# Fitting a minibinder to a putative ATPase from Bacilli

A tyrosine sits beside a phenylalanine on one helix of our target, a putative ATPase from Bacilli, offering a broad ring for packing and a hydroxyl for hydrogen bonding. A largely helical minibinder of 91 residues is modelled against it.

The target sequence: MLNQYTAITTKIRGMRGKLLKKEDYLNLSYLNSEAEIASYLKRHPGYQHVLAHVVENKVTRFELEGLLNSSIYEDYNKLFRFANFKQRKFLQIHAITYEVIVLKKFLRRAFNVADIYQEVGNEFLDFLSRHSRLDLETLQNARTLEQFRESLIESRYYRPLKLLENIQNPTLFDYESALDTYAFTAIWQEKNKLINKKERKTFEKIYGMQFDLLNIVFIYRYKKFYDLPAEQIASLLIPINYRLKPDKIQMLIEAHNQDEFWKIIETTIYAKYVEDFRNQSSLDMFYEKLMDEVIKGREKEAPYSAAAMYAYLHDKEKEVALITRIIEAIHYGRDKARIQQVINQKLG

The starting binder: SKDEEEKEEYLNIYKIFQKIIEGIAEEESDNYQELKEKYEYRLLYLFGFLGLEQLKKVLEKVEDKAKEKGMTMEQVFRDDDEIQDIFFIRF

Predicted complex (target, then binder):
């Protein structure tokens, strides 16, 4: 038993050794161009493979970002090759999130102006060909919403999208919301079929707390940025209630101000870091702090389990997102002290 | 009619944001299509679920932030963290 888990644990440890350190992020923050960032990453063990063929002075910002995203799928493939049968079940459920990301790229292309062609990158197509039942040829050829929907007729995504036929002129929001809602519910349902009883509680703690915390963030943003009415906010949430019960959700939706909103969070299991973040009004950092704690706790309790694979992929996804944010900030000449402050907050 | 007036006002707000996006994309000819796609898809996303009153408030926030900071609406739309948070969900 221990020997079969040693291979994946050793592989994850090696892969973590190739993640960027805080020093790497600070070094990136001092750079002044995409070419310099590409040069730095091309020399880094974690990214030299995906950037091997890049010509630094010709790479565009968005080409660089696409290659960085492909490194996530390469790492997923590495985990999948080293995973045993049970570990691959977790990876298959987690892959729903990646499938939806790629489907959204095809969907957004269908909403593009008719004469503009945007290719989905080869790294995304390679991921789908290895880990998905999607019909890539028909997806690549779809240029209208009807063609997009029809390309999915044999897939798990068809039924939730078919319901949009009941809406006159479905919007991009309607399609993306349908895909996101399906992804969340499919992950939650598939654990009952594919994750054995011993590991299911760990899976539920990670994804269930994530869904609860995302709903807290969504309620806050819908109230703060859009002044949406309460009934509309309720309809836009993830329809899964792990520990954030419906009465608490309704109280958060109806909160009159930020002080009341944070006081309601204090009555939930998510109270631990409220005092650290309420005065900063940084709900995104509150989310990240709690997620990091949940993942680390589950990884510590079950180091040979799906939690270790989730923790790695989560950290890799965060790394690529932070690099992408640094690239954007450098491209627009944003204040380097502020970029470094963001790095300290994200890594602190 | 009242419905026609609301539809025209809705389209006018959309055109204002399209012009902002076109201005941003035109400044960076090497990235024109990617920038246009990045921002237009977000715009289409928001216009898919916000009503006219919410869209007026969003435009007002952009205008007020530009005036407050002495920046153009393009600069605010592209560079201001609060305005970016309106148009980009980071999760």
């Amino acid at each position: 038993m221990l020997n079969q888990y040693t291979a994946i644990t050793t592989k994850i440890r090696g892969m973590r050794g190739k993640l960027l350190k805080k020093e790497d992020y600070l070094n990136l923050s001092y750079l002044n161009s995409e070419a310099e960032i590409a040069s730095y990453l091309k020399r880094h063990p974690g990214y030299q493979h995906v950037l091997a063929h890049v010509v630094e002075n010709k790479v565009t910002r968005f080409e660089l970002e696409g290659l960085l995203n492909s490194s996530i799928y390469e790492d997923y493939n590495k985990l999948f090759r080293f995973a045993n049968f049970k570990q691959r079940k977790f990876l298959q459920i987690h892959a729903i999130t990646y499938e939806v990301i790629v489907l959204k790229k095809f969907l957004r292309r269908a909403f593009n102006v008719a004469d503009i062609y945007q290719e989905v990158g080869n790294e995304f197509l390679d991921f789908l060909s290895r880990h998905s039942r999607l019909d890539l040829e028909t997806l690549q050829n779809a240029r209208t919403l009807e063609q997009f929907r029809e390309s999915l007729i044999e897939s798990r995504y068809y039924r939730p999208l078919k319901l949009l036929e009941n809406i006159q002129n479905p919007t991009l929001f309607d399609y993306e919301s349908a895909l996101d809602t399906y992804a969340f519910t499919a992950i939650w349902q598939e654990k009952n079929k594919l994750i054995n009883k011993k590991e299911r509680k760990t899976f539920e703690k990670i994804y269930g707390m994530q869904f609860d915390l995302l709903n807290i963030v969504f309620i806050y943003r819908y109230k703060k940025f859009y002044d949406l009415p309460a009934e509309q906010i309720a309809s836009l949430l993830i329809p899964i209630n792990y520990r954030l019960k419906p009465d608490k959700i309704q109280m958060l939706i109806e909160a009159h101000n930020q002080d009341e909103f944070w006081k309601i969070i204090e009555t939930t299991i998510y109270a631990k870091y409220v005092e650290d973040f309420r005065n900063q009004s940084s709900l995104d950092m509150f989310y990240e702090k709690l997620m990091d704690e949940v993942i680390k706790g589950r990884e510590k309790e079950a180091p040979y389990s799906a939690a270790a694979m989730y923790a790695y992929l989560h950290d890799k996804e965060k790394e690529v997102a932070l690099i992408t944010r640094i690239i954007e900030a450098i491209h627009y000449g944003r204040d380097k002290a502020r970029i470094q402050q963001v790095i300290n907050q994200k890594l602190g | 009619s009242k419905d026609e007036e609301e539809k025209e006002e809705y389209l006018n707000i959309y055109k204002i944001f399209q012009k902002i996006i076109e201005g941003i994309a035109e400044e960076e000819s090497d990235n024109y299509q990617e920038l246009k796609e990045k921002y237009e898809y977000r715009l289409l996303y928001l216009f898919g679920f916000l009503g006219l009153e919410q869209l007026k408030k969003v435009l007002e926030k952009v205008e007020d932030k530009a005036k407050e900071k002495g920046m153009t609406m393009e600069q605010v739309f592209r560079d201001d963290d609060e305005i970016q948070d309106i148009f980009f969900i980071r999760f």

That tyrosine is the target's Tyr226, and the binder's second and fifth helices both reach it. Each candidate makes one or more substitutions in the reference, the best binder so far, and is compared with it. All structures and effects on binding described here are computed predictions, not laboratory measurements.

## 1. Glu37 to Asp

Q: What happens when Glu37, in the binder's second helix, is shortened to Asp?

A: Predicted binding is essentially unchanged. Glu37 rests against the target's Gln118, whereas Asp keeps the charge and meets the target's Ala114. Either length of acid seems acceptable, and the starting design remains the reference.

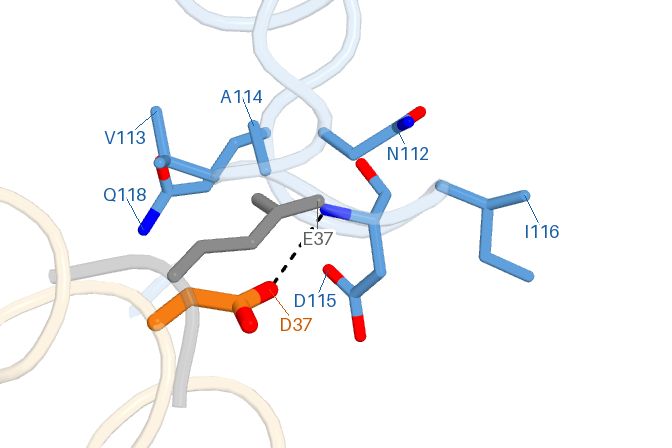
Glu37 to Asp near target Ala114 and Gln118, with the old side chain gray, the new one orange and target residues blue. Each close-up shows one of several predicted models, with close polar atoms joined by dashes; the text counts only contacts that most of the models share.

## 2. Gly48 to Leu

Q: How does the binder fare with Gly48, late in the second helix, changed to Leu?

A: The substitution is predicted to impair binding severely and is dropped. Gly48 only grazes the target's Thr171 and Phe173, and the Leu variant cannot be placed reliably. There may be no room for a bulky side chain where the helix passes these residues.

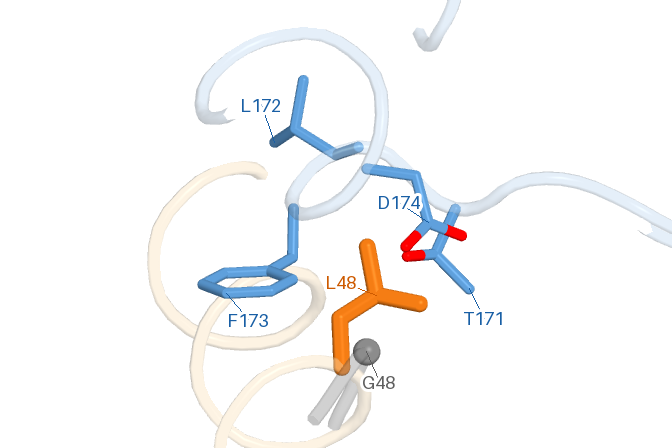
Gly48 to Leu, overlaid on the earlier pose beside target Thr171 and Phe173.

## 3. Leu50 to Gly

Q: What about changing Leu50, in the loop after that helix, to Gly?

A: Predicted binding is greatly reduced, so Leu stays. It lies against the target's Tyr226, and with Gly no convincing bound arrangement emerges. Lost hydrophobic contact, a more flexible loop, or both could be responsible.

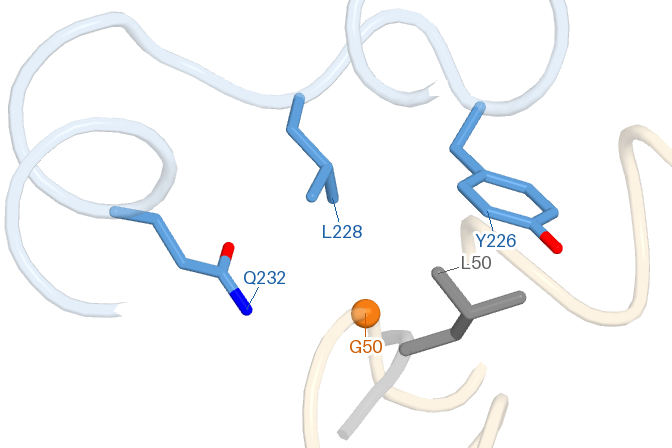
Leu50 to Gly, overlaid on the earlier pose near target Tyr226, Leu228 and Gln232.

## 4. Asp85 to Met

Q: What does Asp85 to Met do in the binder's fifth helix?

A: It is predicted to weaken binding sharply and is discarded. Asp85 touches the target's Phe225 and hydrogen-bonds through its backbone to the target's Arg221, while the variant has no dependable placement. Beside a positive arginine, an acid plausibly fits better than a greasy side chain.

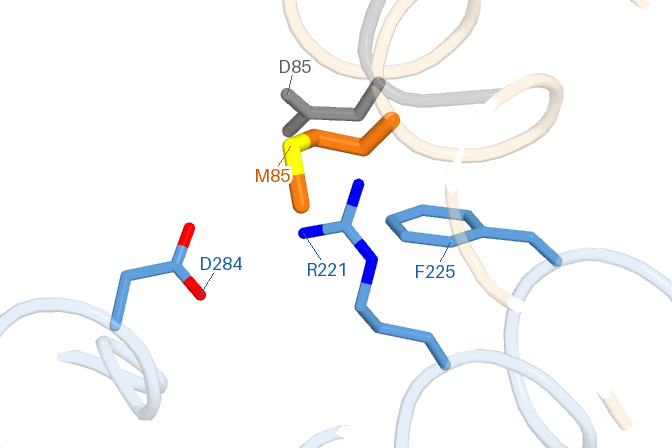
Asp85 to Met, overlaid on the earlier pose near target Arg221, Phe225 and Asp284.

## 5. Glu34 to Lys, Ile89 to Asn, Arg90 to Met

Q: How does Glu34 to Lys in the second helix combine with Ile89 to Asn and Arg90 to Met in the binder's tail?

A: Predicted binding is reduced, and the reference stands. The binder sits differently, with position 34 leaving the target's Phe62 and only brushing its Asn169. Position 89 exchanges one set of faint contacts for another, and Met90 meets the target's Asp180, where Arg had no steady partner. No single substitution can be blamed.

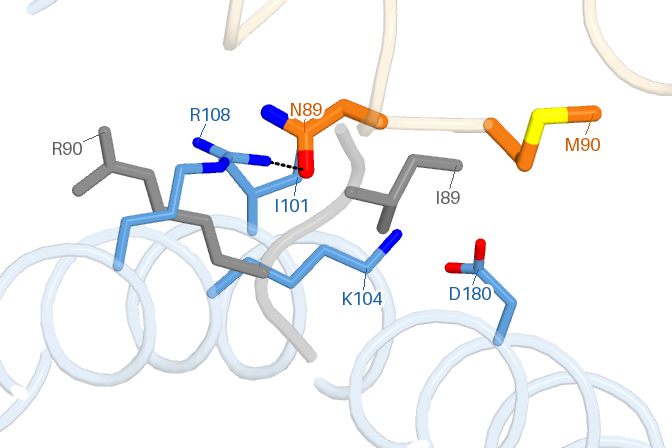
Arg90 to Met and Ile89 to Asn near target Lys104, Arg108 and Asp180, with the old binder overlaid on the new pose.

## 6. Phe49 to Tyr, Leu50 to Gln, Lys57 to Arg

Q: What follows from Phe49 to Tyr, Leu50 to Gln and Lys57 to Arg, spanning the turn between the second and third helices?

A: Predicted binding is about the same, and none is kept. The binder shifts, so position 49 leaves the target's Phe173 and Tyr226 for its Leu214 and Phe218, and Gln50 makes little contact. Position 57 swaps a salt bridge with target Asp227 for one with Glu328. Similar outcomes can conceal different interfaces.

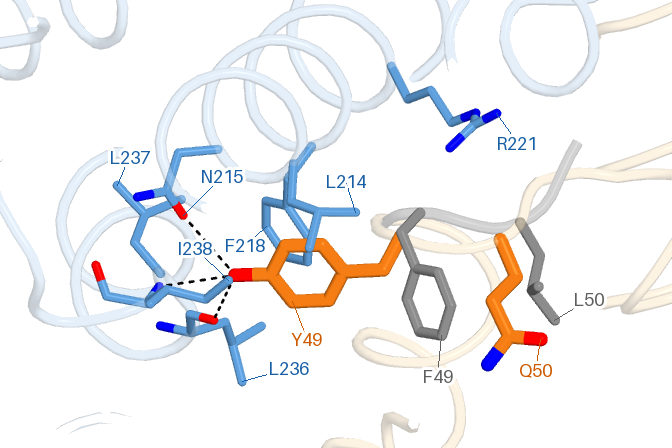
Phe49 to Tyr and Leu50 to Gln near target Leu214, Phe218 and Arg221, with the old binder overlaid on the new pose.

## 7. Tyr32 to Asp

Q: What if Tyr32, in the loop before the second helix, becomes Asp?

A: This is predicted to improve binding, and the candidate becomes the reference. Tyr32 has no consistent partner, but Asp forms a salt bridge with the target's Arg61 and a hydrogen bond with its Tyr332. These gains apparently outweigh the hydrogen bonds that the binder's Glu28 loses with target His331 and Tyr332.

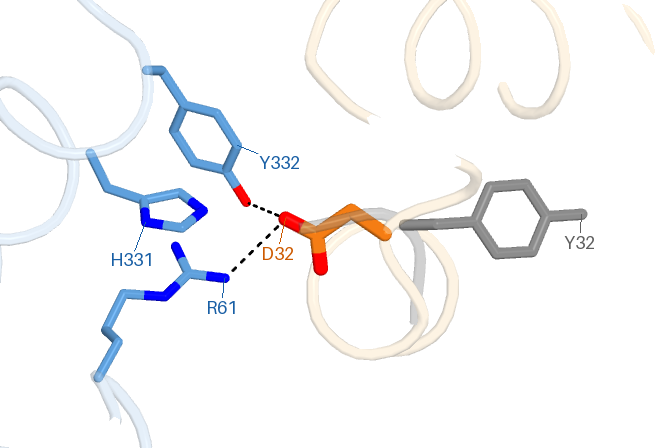
Tyr32 to Asp near target Arg61, His331 and Tyr332, with the old binder overlaid on the new pose.

## 8. Asp32 to Asn

Q: How does changing the new Asp32 to Asn compare?

A: It is predicted to weaken binding, so Asp stays. Asn is nearly the same size but neutral, and it holds neither Arg61 nor Tyr332 of the target. That suggests the negative charge matters here, beyond simply removing a bulky ring.

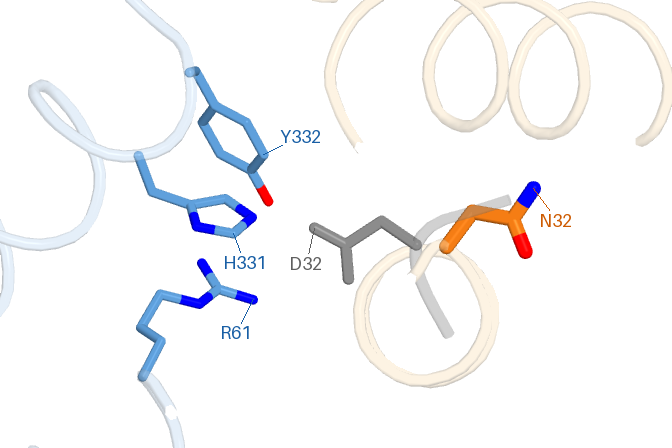
Asp32 to Asn beside target Arg61, His331 and Tyr332.

## 9. Leu44 to Glu

Q: What is the effect of Leu44 to Glu in the second helix?

A: Predicted binding is reduced, and Leu is retained. Leu44 nestles against the target's Phe111 and Leu172, while Glu keeps Leu172 and trades Phe111 for Val113. These partners are all hydrophobic, so they probably compensate poorly for drawing a charge away from water.

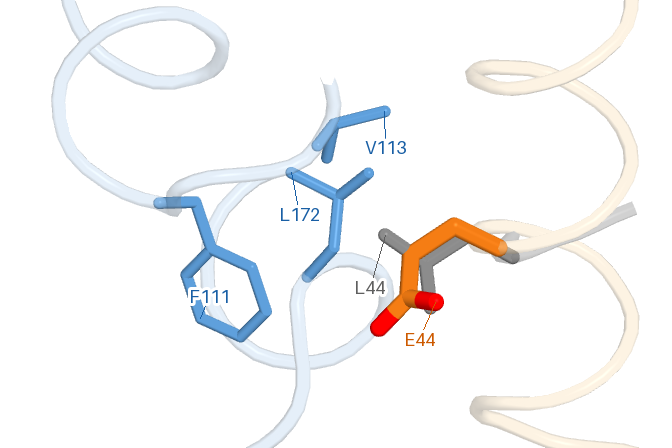
Leu44 to Glu among target Phe111, Val113 and Leu172.

## 10. Tyr45 to Thr, Phe49 to Leu, Asp85 to Glu

Q: What happens when Tyr45 to Thr and Phe49 to Leu in the second helix join Asp85 to Glu in the fifth?

A: Together they are predicted to impair binding, and the set is dropped. Thr45 keeps the target's Phe173 but loses its Glu176. Leu49 still meets target Phe173 and Tyr226 but no longer reaches Tyr222, Leu228 or Leu236. Glu85 adds a salt bridge to target Arg221. This candidate alone cannot separate their effects.

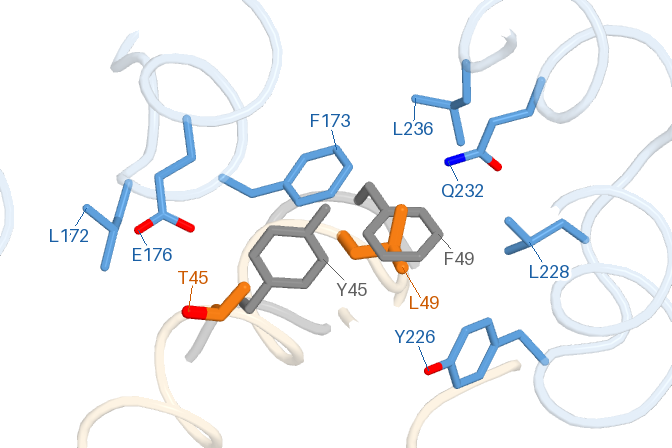
Phe49 to Leu and Tyr45 to Thr near target Phe173, Glu176 and Tyr226.

## 11. Asp85 to Glu

Q: And what does Asp85 to Glu do alone?

A: Predicted binding is improved, giving a new reference. Glu keeps the same contacts with target Arg221 and Phe225, with no salt bridge this time, so its own contacts do not explain the gain. The binder's Phe88 now leans on target Arg221 and Tyr226, which may help. The previous setback therefore probably comes from shrinking Tyr45, Phe49 or both.

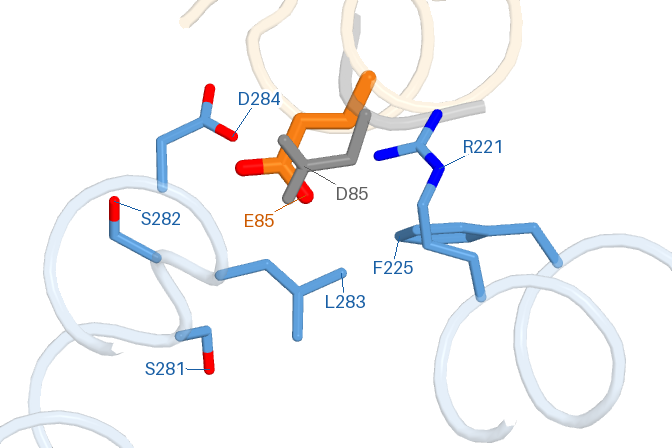
Asp85 to Glu beside target Arg221, Phe225 and Asp284.

## 12. Glu37 to Gln, Phe88 to Ser, Phe91 to Leu

Q: How does Glu37 to Gln fare alongside Phe88 to Ser and Phe91 to Leu in the tail?

A: The combination is predicted to strengthen binding, and all three carry forward. Gln37 keeps the target's Ala114 but leaves its Tyr117. Ser88 replaces ring packing with hydrogen bonds to target Arg221, which also gains a salt bridge from the binder's Glu85.

Position 91 moves from the target's Asp284 to its Asp180, Phe184, Leu214 and Phe218. That mostly hydrophobic patch should suit leucine, though the credit belongs to the set.

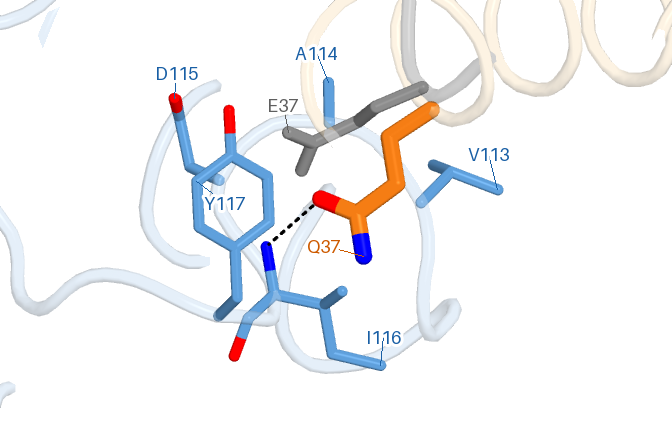
Glu37 to Gln beside target Ala114, Asp115 and Tyr117.

## 13. Ile89 to Pro

Q: What comes of changing Ile89, in the binder's tail, to Pro?

A: Predicted binding is improved, and Pro89 joins the reference. Ile merely skims the target's Glu176 and Pro its Arg221, while the binder's Ser88 loses its side-chain hydrogen bond to that arginine. The contacts do not account for the gain. Proline restricts the backbone and may steady the tail.

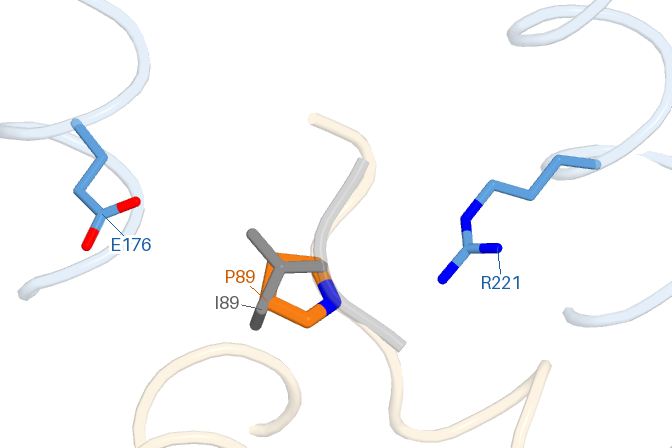
Ile89 to Pro near target Glu176 and Arg221.

## 14. Gln37 to Lys, Glu40 to Met, Glu85 to His

Q: What do Gln37 to Lys and Glu40 to Met in the second helix do together with Glu85 to His?

A: They are predicted to weaken binding greatly, leaving the reference in place. Lys37 meets the target's Ile116, giving up its Val113, Ala114 and a hydrogen bond to the Asp115 backbone. Position 40 stays marginal. His85 hydrogen-bonds to target Arg221 and Asp284 but lacks the salt bridge, and the binder's Lys38 loses its bridge to target Glu328. The result fits a preference for an acid at 85 without isolating it.

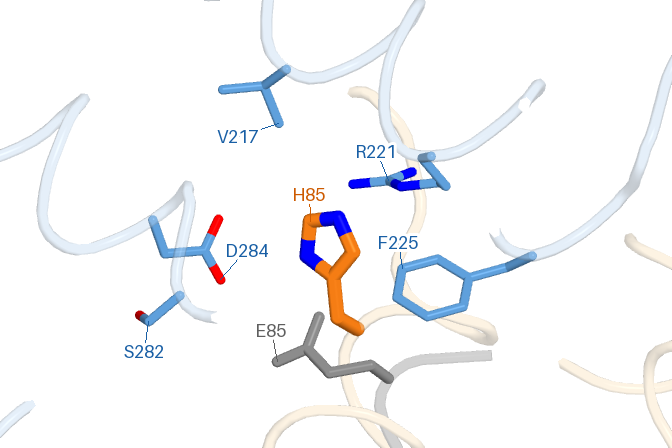
Glu85 to His near target Arg221, Phe225 and Asp284.

## 15. Leu35 to Met

Q: What does Leu35 to Met do, early in the second helix?

A: It is predicted to impair binding and is not kept. Leu35 sits against the target's Tyr332, whereas Met meets its Thr171 in a rearranged complex. Branched leucine may fit that ring better than flexible methionine does.

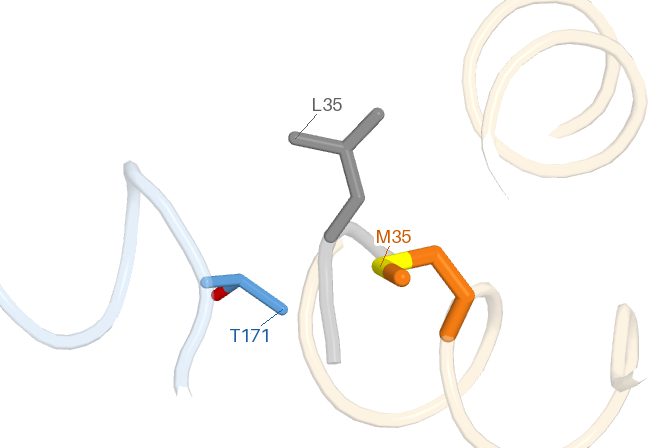
Leu35 to Met near target Thr171, with the old binder overlaid on the new pose.

## The resulting binder

Candidate 13 is the best overall, with predicted binding greatly improved over the start. It carries Tyr32 to Asp, Glu37 to Gln, Asp85 to Glu, Phe88 to Ser, Ile89 to Pro and Phe91 to Leu.

Its sequence: SKDEEEKEEYLNIYKIFQKIIEGIAEEESDNDQELKQKYEYRLLYLFGFLGLEQLKKVLEKVEDKAKEKGMTMEQVFRDDDEIQEIFSPRL

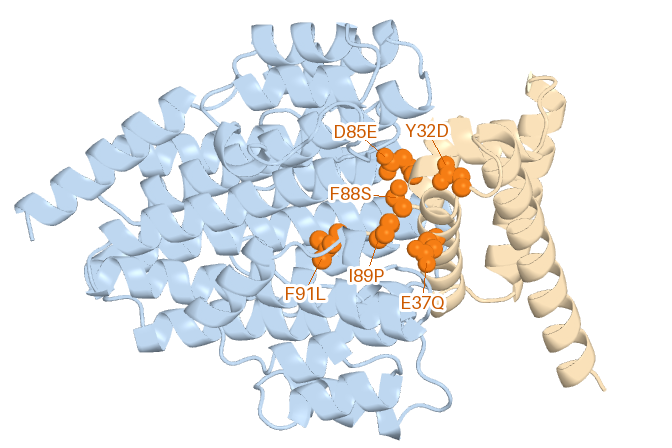
The final complex, with the target pale blue, the binder pale orange and side chains that differ from the start as orange spheres.

## What this target wants

The predictions favor a hydrophobic face along the binder's second helix and the following loop. Leu44 covers target Phe111 and Leu172, aromatic residues at 45 and 49 meet target Phe173, and Phe49 and Leu50 rest on target Tyr226. Within that face, tiny Gly is favored over Leu at 48.

Around it, they favor acids at binder position 32, by target Tyr332, and at 85, where Glu does better than Asp beside target Arg221. Leu is preferred at 35 and Pro at 89. Polar Gln37 and Ser88 and hydrophobic Leu91 are supported as a group.

The changes to avoid in the binder, according to the predictions, are bulk at 48, Gly at 50, an acid at 44, Met at 35, shrinking 45 and 49 together, and removing the negative charge at 32 or 85.